Side-chain edits in a minibinder against a DUF2911 domain protein

The starting design is a helical minibinder of 87 residues that rests its third and fourth helices against a mostly loop-built surface. Its target is a DUF2911 domain-containing protein from unclassified Gemmatimonadota, possibly one domain of the full protein.

Starting design: MDEKLKKAMENIIKELEKYGVKVEITESALETGEKIADGLAEVKKKHPDFNKKPAKEFHHAMLEYYFKEGEKGLIKLIFKLDRLLYV

Target: MRIAWPLAAVMLAAAPPGSSQAAPFTCWIRGAADQLAQRQSPLDSTAVEMAGATVKVCYGRPSARGRKIMGGLVPFGEPWRLGANEATTIHVPFAAELAGVRVGAGTYTLYTIPGESRWQIAVNRGVQRWGVPIDEPVRAQDVGAGTVAVEKLDKDVETLTLKFAPVTEGGGATELVVEWEKTRVRIPVRRVGS

Computed backbone of the complex, before any changes:
């Protein structure tokens, strides 16, 4: 019995219909795993259980390192990959709303357009790519976008951190909480039919 | 060195030349790319609003070249270029 090595993923017979019952989702990286040790922005993931199924985010974690990020290195009104290196992805094993954008089960990219008081959160189908550029070919794969409010933090968060808030009773809703420097946004994540 | 990468190198070198930075293309993608990255860092520091489009195209072409060919040493250059051009 042979393991299918090279990756059905390389064939990419189109994005498969998502199935959370097959295997745990593994973060995709571009290239061989041995380059991970050379990254200044480590690959990380965060996950939450919603009604017995796992929602998972994969992202690179840049640090501020004394730089002004929002409104500086990330100018307001310009696309930002919500991470580092590969595109930031969210895997949902069920039909969901992400920032109010309806999607079927599967894996999607999240990218942002930060504003001073609000961020746009874009949901995109281009999942196996480097996180930049976010240009017209990438944007052509947008599913939709929502808007979230900016909250200000008292203390700096040095390294980009994504965490899920506690899930509502019944497992129907949570938020992906994004924090970096003194900025927090909350991205609603809702199971459809809850 | 493939044709897409060579063209992207020529374009960014031409852009850098506007700021007094000269880079010769050699047969080594790594050697040429490191010199481009050094020049880019210098230009960015002195002229932060320079036209970044040729540099971003070069970064993308270098990414494609590295992930197709697997030449050792290029991954550090790719991360350096990413940091120079993006967050």
């Amino acid at each position: 019995m042979r393991i299918a090595w090279p990756l059905a993923a390389v064939m990419l017979a189109a994005a498969p219909p998502g199935s959370s019952q097959a295997a745990p989702f593994t973060c995709w990286i571009r290239g061989a795993a041995d380059q991970l040790a050379q990254r200044q922005s480590p690959l990380d993931s965060t996950a939450v259980e919603m009604a017995g199924a796992t929602v998972k985010v994969c992202y690179g974690r840049p640090s501020a390192r004394g730089r002004k990020i929002m409104g500086g290195l990330v100018p307001f009104g310009e696309p930002w990959r919500l991470g580092a290196n590969e595109a930031t992805t969210i895997h949902v094993p069920f039909a969901a709303e992400l920032a109010g954008v309806r999607v079927g089960a599967g894996t999607y990219t999240l990218y942002t357009i930060p504003g001073e008081s609000r961020w746009q959160i874009a949901v995109n189908r281009g999942v196996q790519r480097w996180g930049v550029p976010i240009d017209e070919p990438v944007r052509a794969q947008d599913v939709g976008a929502g808007t979230v409010a900016v909250e200000k933090l008292d203390k700096d968060v040095e390294t980009l951190t994504l965490k899920f808030a506690p899930v509502t009773e019944g497992g129907g809703a949570t938020e992906l909480v994004v924090e970096w420097e003194k900025t927090r946004v909350r991205i609603p994540v809702r199971r459809v039919g809850s | 060195m493939d044709e897409k990468l060579k063209k992207a190198m020529e374009n960014i070198i031409k852009e850098l030349e506007k700021y007094g930075v000269k880079v010769e293309i050699t047969e080594s993608a790594l050697e040429t790319g490191e010199k481009i990255a050094d020049g880019l860092a210098e230009v960015k520091k002195k002229h932060p609003d320079f036209n970044k489009k040729p540099a971003k195209e070069f970064h993308h072409a270098m990414l494609e070249y590295y992930f197709k060919e697997g030449e050792k040493g290029l991954i550090k250059l790719i991360f350096k270029l990413d940091r120079l051009l993006y967050v």

The binder's Leu63, Phe67 and Phe79 gather around the target's Trp130, while its Ile75 meets target Gln35. Binder Asp82 forms a salt bridge with target Arg81 and a hydrogen bond with Trp130. Nearer the binder's end, Arg83, Tyr86 and Val87 touch target Gln40, Val132 and Leu73, respectively.

All structures and effects on binding here are a model's predictions, presumably reasonable but not measured. Each trial is compared with the parent sequence, the best design up to that point.

The first trial puts histidine in place of Arg83 and glycine in place of Val87, and predicted binding is improved. In helix 4, Arg83 hydrogen-bonds to target Gln40 but sits near the like-charged Arg65. His83 lies against both and makes a backbone hydrogen bond with target Arg67. At the tip, Gly87 gives up valine's contacts with target Leu73, Val74 and Trp180, and the backbone hydrogen bond moves from target Arg81 to Ser41. Reduced repulsion may outweigh the lost packing, although binder Lys44 now approaches Arg67. Neither edit can be credited alone, and both enter the parent sequence.

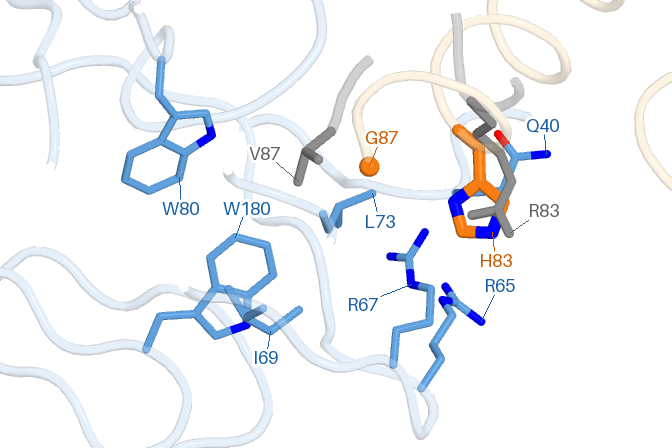
His83 and Gly87 near target Gln40, Arg65, Arg67 and Leu73, with old side chains gray, new ones orange and target residues blue. Only one of the repeated predictions is pictured each time, with dashes for its possible hydrogen bonds; the text follows the consensus of the predictions, so the two can differ.

Proline in place of Ile78 is expected to hurt. Isoleucine only grazes target Trp130, and proline has no lasting contact. Nearby contacts shift, with binder Phe79 losing target Gln38 and His83 losing Arg65. Proline lacks the backbone hydrogen a helix needs, so it probably distorts helix 4.

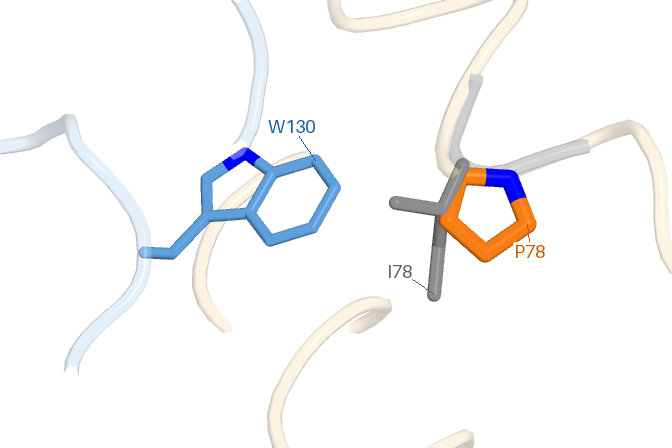
Proline in place of Ile78, with target Trp130.

With arginine in place of Lys76 and serine in place of Asp82, predicted binding is greatly reduced. The model cannot place this binder reliably. Lys76 only brushes target Gln38, so losing Asp82's bonds to Arg81 and Trp130 is the likelier cause, though the trial does not separate the edits.

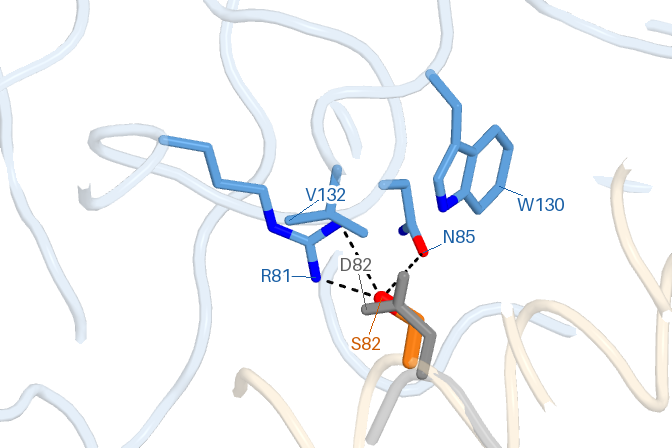
Serine in place of Asp82, with target Arg81, Asn85, Trp130 and Val132.

Methionine in place of Tyr86 is predicted to weaken binding sharply. In the parent sequence, this helix 4 tyrosine lies against target Arg81 and Val132, and methionine keeps only Val132. A flexible chain may be a poor substitute for a flat ring beside arginine.

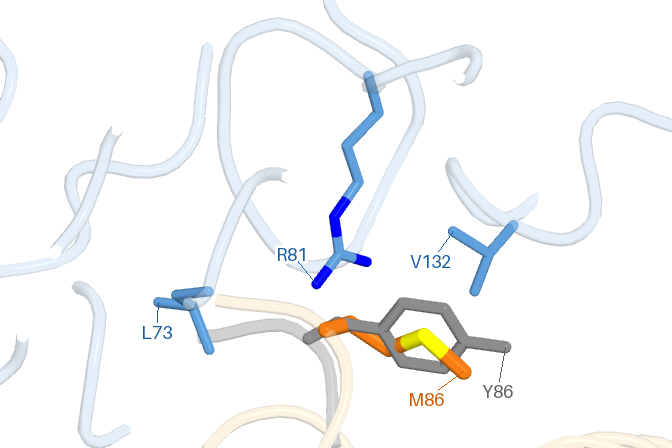
Methionine in place of Tyr86, with target Leu73, Arg81 and Val132.

Tryptophan in place of His60, together with isoleucine in place of Tyr66, is expected to hurt. Both sit in helix 3. Tryptophan touches target Pro133 just as histidine does, and neither residue at 66 engages the target consistently. The contacts do not explain the loss or assign it to either edit.

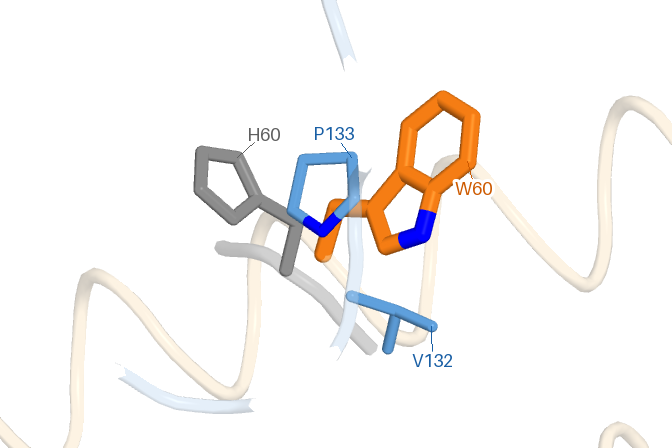
Tryptophan in place of His60, with target Val132 and Pro133.

For histidine in place of Phe79, predicted binding is reduced. Phenylalanine reaches from helix 4 to target Gln38, Arg39 and Trp130. Histidine adds a hydrogen bond to Arg39 and stays against Trp130, but loses Gln38. The new bond apparently does not make up for a smaller, more polar ring.

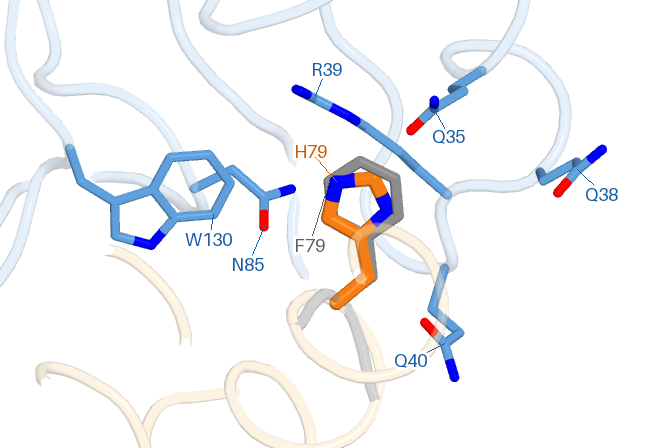
Histidine in place of Phe79, with target Gln38, Arg39, Trp130 and their neighbours.

Isoleucine in place of Tyr86 is expected to hurt badly. It still touches target Arg81 and Val132, so the contacts alone do not account for the drop. Taken with methionine, it suggests that the position needs tyrosine's broad aromatic face or its hydroxyl, beyond simple hydrophobic bulk.

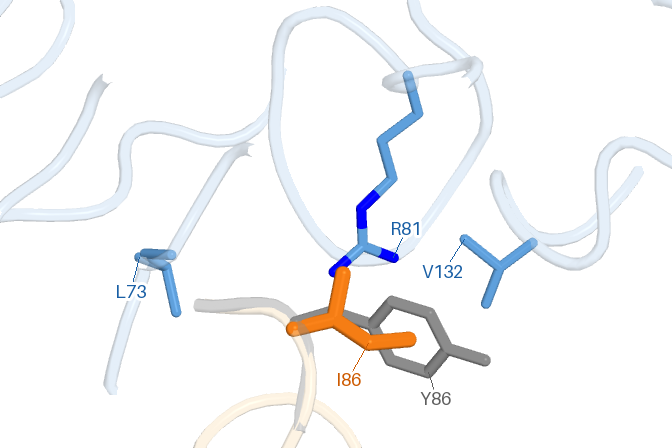
Isoleucine in place of Tyr86, with target Leu73, Arg81 and Val132.

A trial of glutamine in place of Leu63 reduces predicted binding. Like leucine, glutamine reaches from helix 3 to target Trp130, and it adds a hydrogen bond to the backbone of Val132. Leucine's nonpolar surface probably suits the tryptophan ring better than an amide that must shed water.

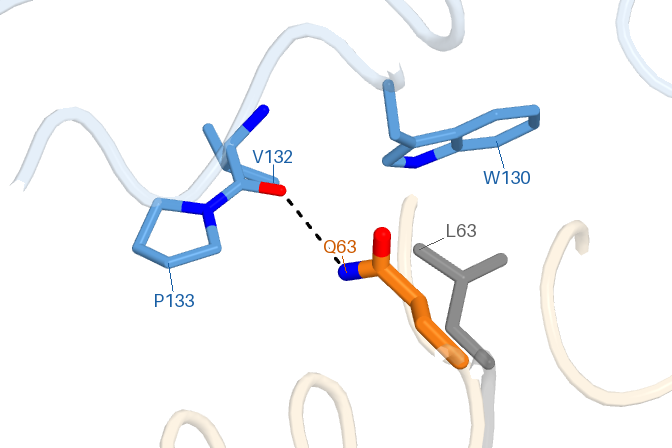
Glutamine in place of Leu63, with target Trp130, Val132 and Pro133.

Leucine in place of Asp82 is predicted to weaken binding severely. No dependable bound arrangement emerges. Leucine is near aspartate in size but can make neither the salt bridge to target Arg81 nor the hydrogen bond to Trp130, which points to chemistry as the problem.

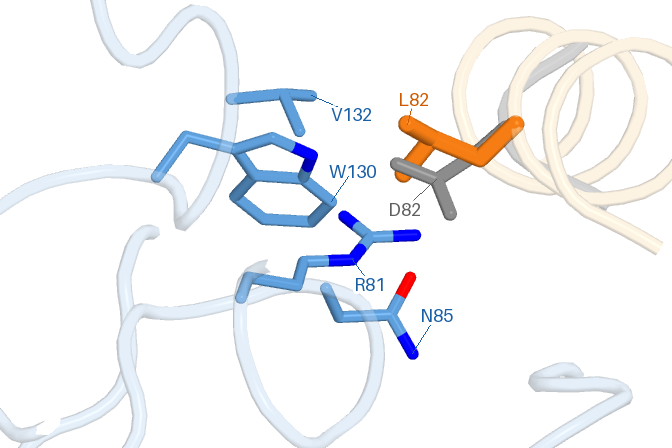
Leucine in place of Asp82, laid onto the parent's pose, with target Arg81, Asn85, Trp130 and Val132.

With tryptophan in place of Asp82, predicted binding falls steeply. Again the binder's position is uncertain, so new contacts cannot be read. The large ring offers target Arg81 no negative charge and may also crowd the site.

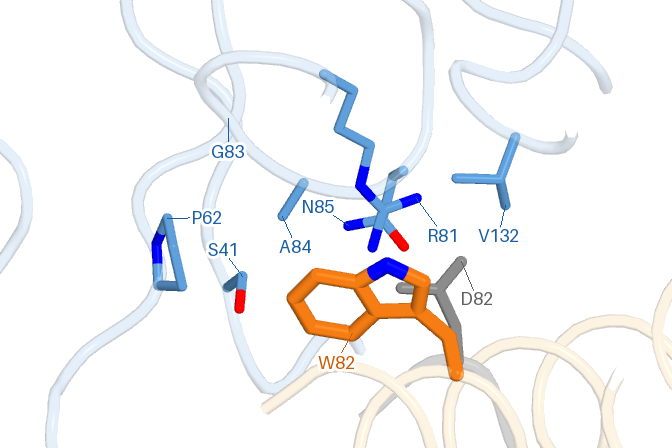
Tryptophan in place of Asp82, laid onto the parent's pose, with target Ser41, Pro62, Arg81, Asn85 and their neighbours.

Tyrosine in place of Phe79 is predicted to strengthen binding. It keeps phenylalanine's contacts with target Gln38, Arg39 and Trp130, reaches Gln35, and hydrogen-bonds to Arg39. Histidine also bonds to Arg39, so the advantage seems to lie in adding that bond while retaining the full six-membered ring. Tyr79 joins the parent sequence.

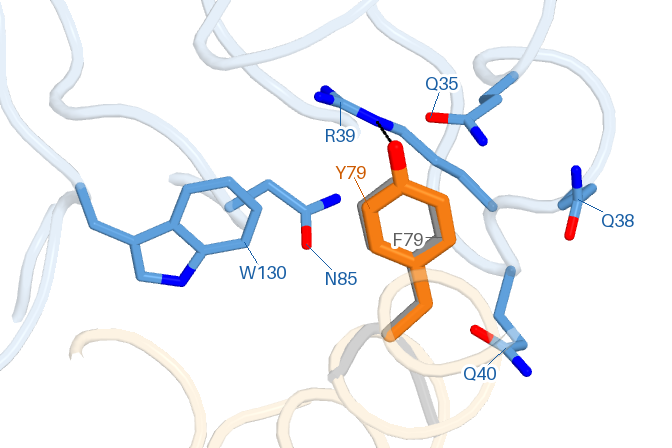
Tyrosine in place of Phe79, with target Gln35, Gln38, Arg39 and Trp130.

Phenylalanine in place of His59, paired with asparagine in place of Asp82, is expected to hurt greatly. Either ring at 59, in helix 3, merely skims target Trp130 and Val132. Asn82 hydrogen-bonds to target Arg81 but loses the salt bridge and the bond to Trp130, making it the stronger suspect.

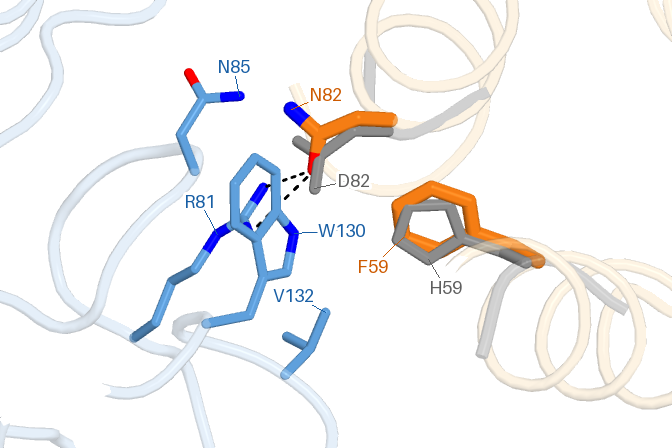
Phe59 and Asn82 in the binder, with target Arg81, Asn85, Trp130 and Val132.

Tryptophan in place of Leu85 lowers predicted binding. Both side chains make only marginal contact from helix 4 with target Leu73, so the added bulk finds no new partner. The contacts give no clear reason for the decline.

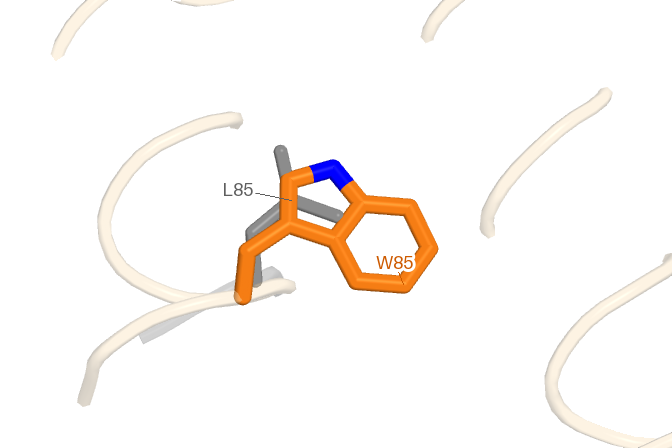
Tryptophan in place of Leu85, with no target residue close enough to draw.

With glutamate in place of Lys72, predicted binding is essentially unchanged. Neither side chain at this helix 4 position stays in touch with the target, which may be why reversing the charge matters so little. The parent sequence keeps lysine.

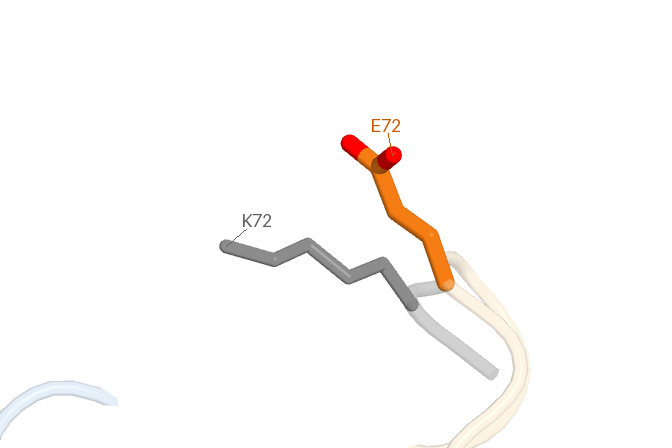
Glutamate in place of Lys72, with no target residue close enough to draw.

Asparagine in place of Asp82, this time alone, is predicted to weaken binding drastically. It hydrogen-bonds to target Arg81 and Asn85, but the salt bridge and the Trp130 bond disappear, and binder Gly87 lets go of Ser41. This edit is thus enough for a large loss without Phe59. Because asparagine nearly matches aspartate in shape, the negative charge is probably what counts.

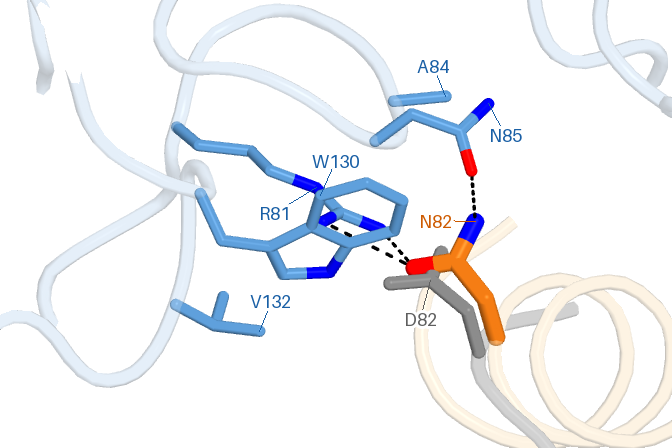
Asparagine in place of Asp82, with target Arg81, Ala84, Asn85, Trp130 and Val132.

Aspartate in place of Glu27 is expected to help. This loop position has no persistent target contact before or after, so the interface does not explain the gain. The shorter side chain might favour the binder's local fold, but that is conjecture. Asp27 is carried forward.

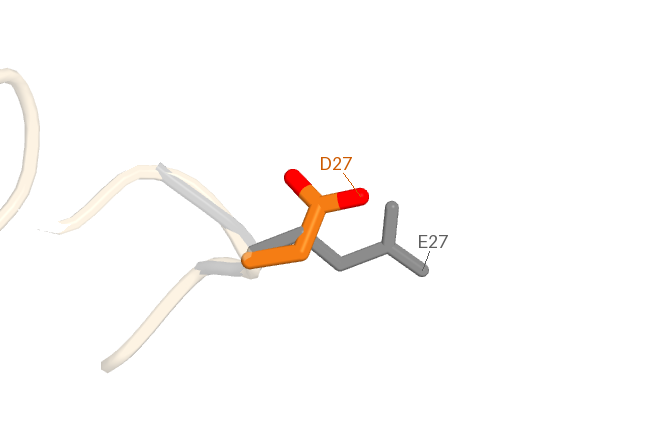
Aspartate in place of Glu27, with no target residue close enough to draw.

Serine in place of Gly73, combined with proline in place of Lys76, is predicted to weaken binding. Position 73 stays clear of the target, and proline, like lysine, only just reaches target Gln38. Proline may disturb helix 4, although serine's share is unknown.

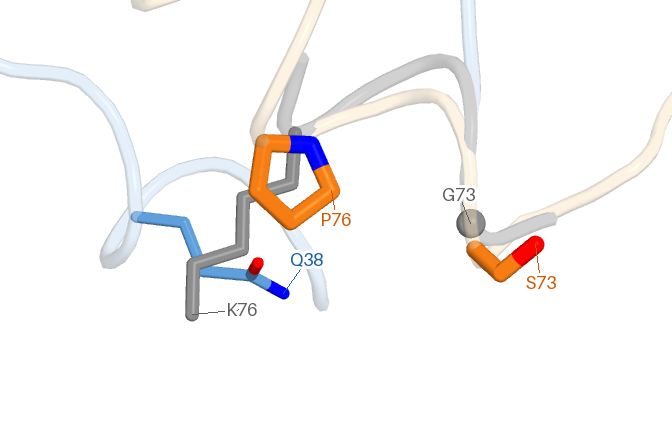
Ser73 and Pro76 in the binder, with target Gln38.

The best design overall carries Asp27, Tyr79, His83 and Gly87. Its predicted binding is much improved over the start, and its interface is modelled with confidence.

Final design: MDEKLKKAMENIIKELEKYGVKVEITDSALETGEKIADGLAEVKKKHPDFNKKPAKEFHHAMLEYYFKEGEKGLIKLIYKLDHLLYG

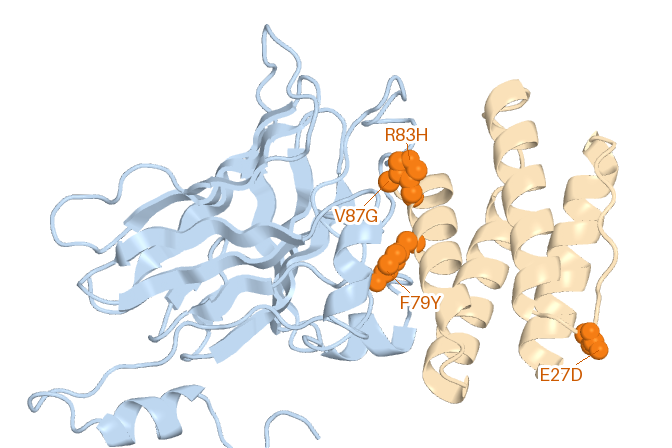
The whole final complex, with the target pale blue, the binder pale orange and side chains that differ from the start as orange spheres.

The predictions favor a binder built around the target's Arg81 and Trp130. Aspartate at binder position 82 engages both, and every variant lacking it fares far worse. Position 86 favors tyrosine against target Arg81 and Val132, while position 79 favors tyrosine against Gln38, Arg39 and Trp130, with a hydrogen bond to Arg39. Nonpolar leucine at 63 is preferred to glutamine beside Trp130. Histidine at 83, near the target's Arg65 and Arg67, and glycine at 87, near its Ser41, are favored as a pair. Binder His60, Phe67 and Ile75 complete the interface at target Pro133, Arg30 and Gln35, though none is tested alone.

The predictions argue against removing the charge at 82, swapping Tyr86 for an aliphatic side chain, placing proline in helix 4 or enlarging Leu85 to tryptophan. On this surface, a new hydrogen bond appears to pay only when the existing packing and charge pairing survive.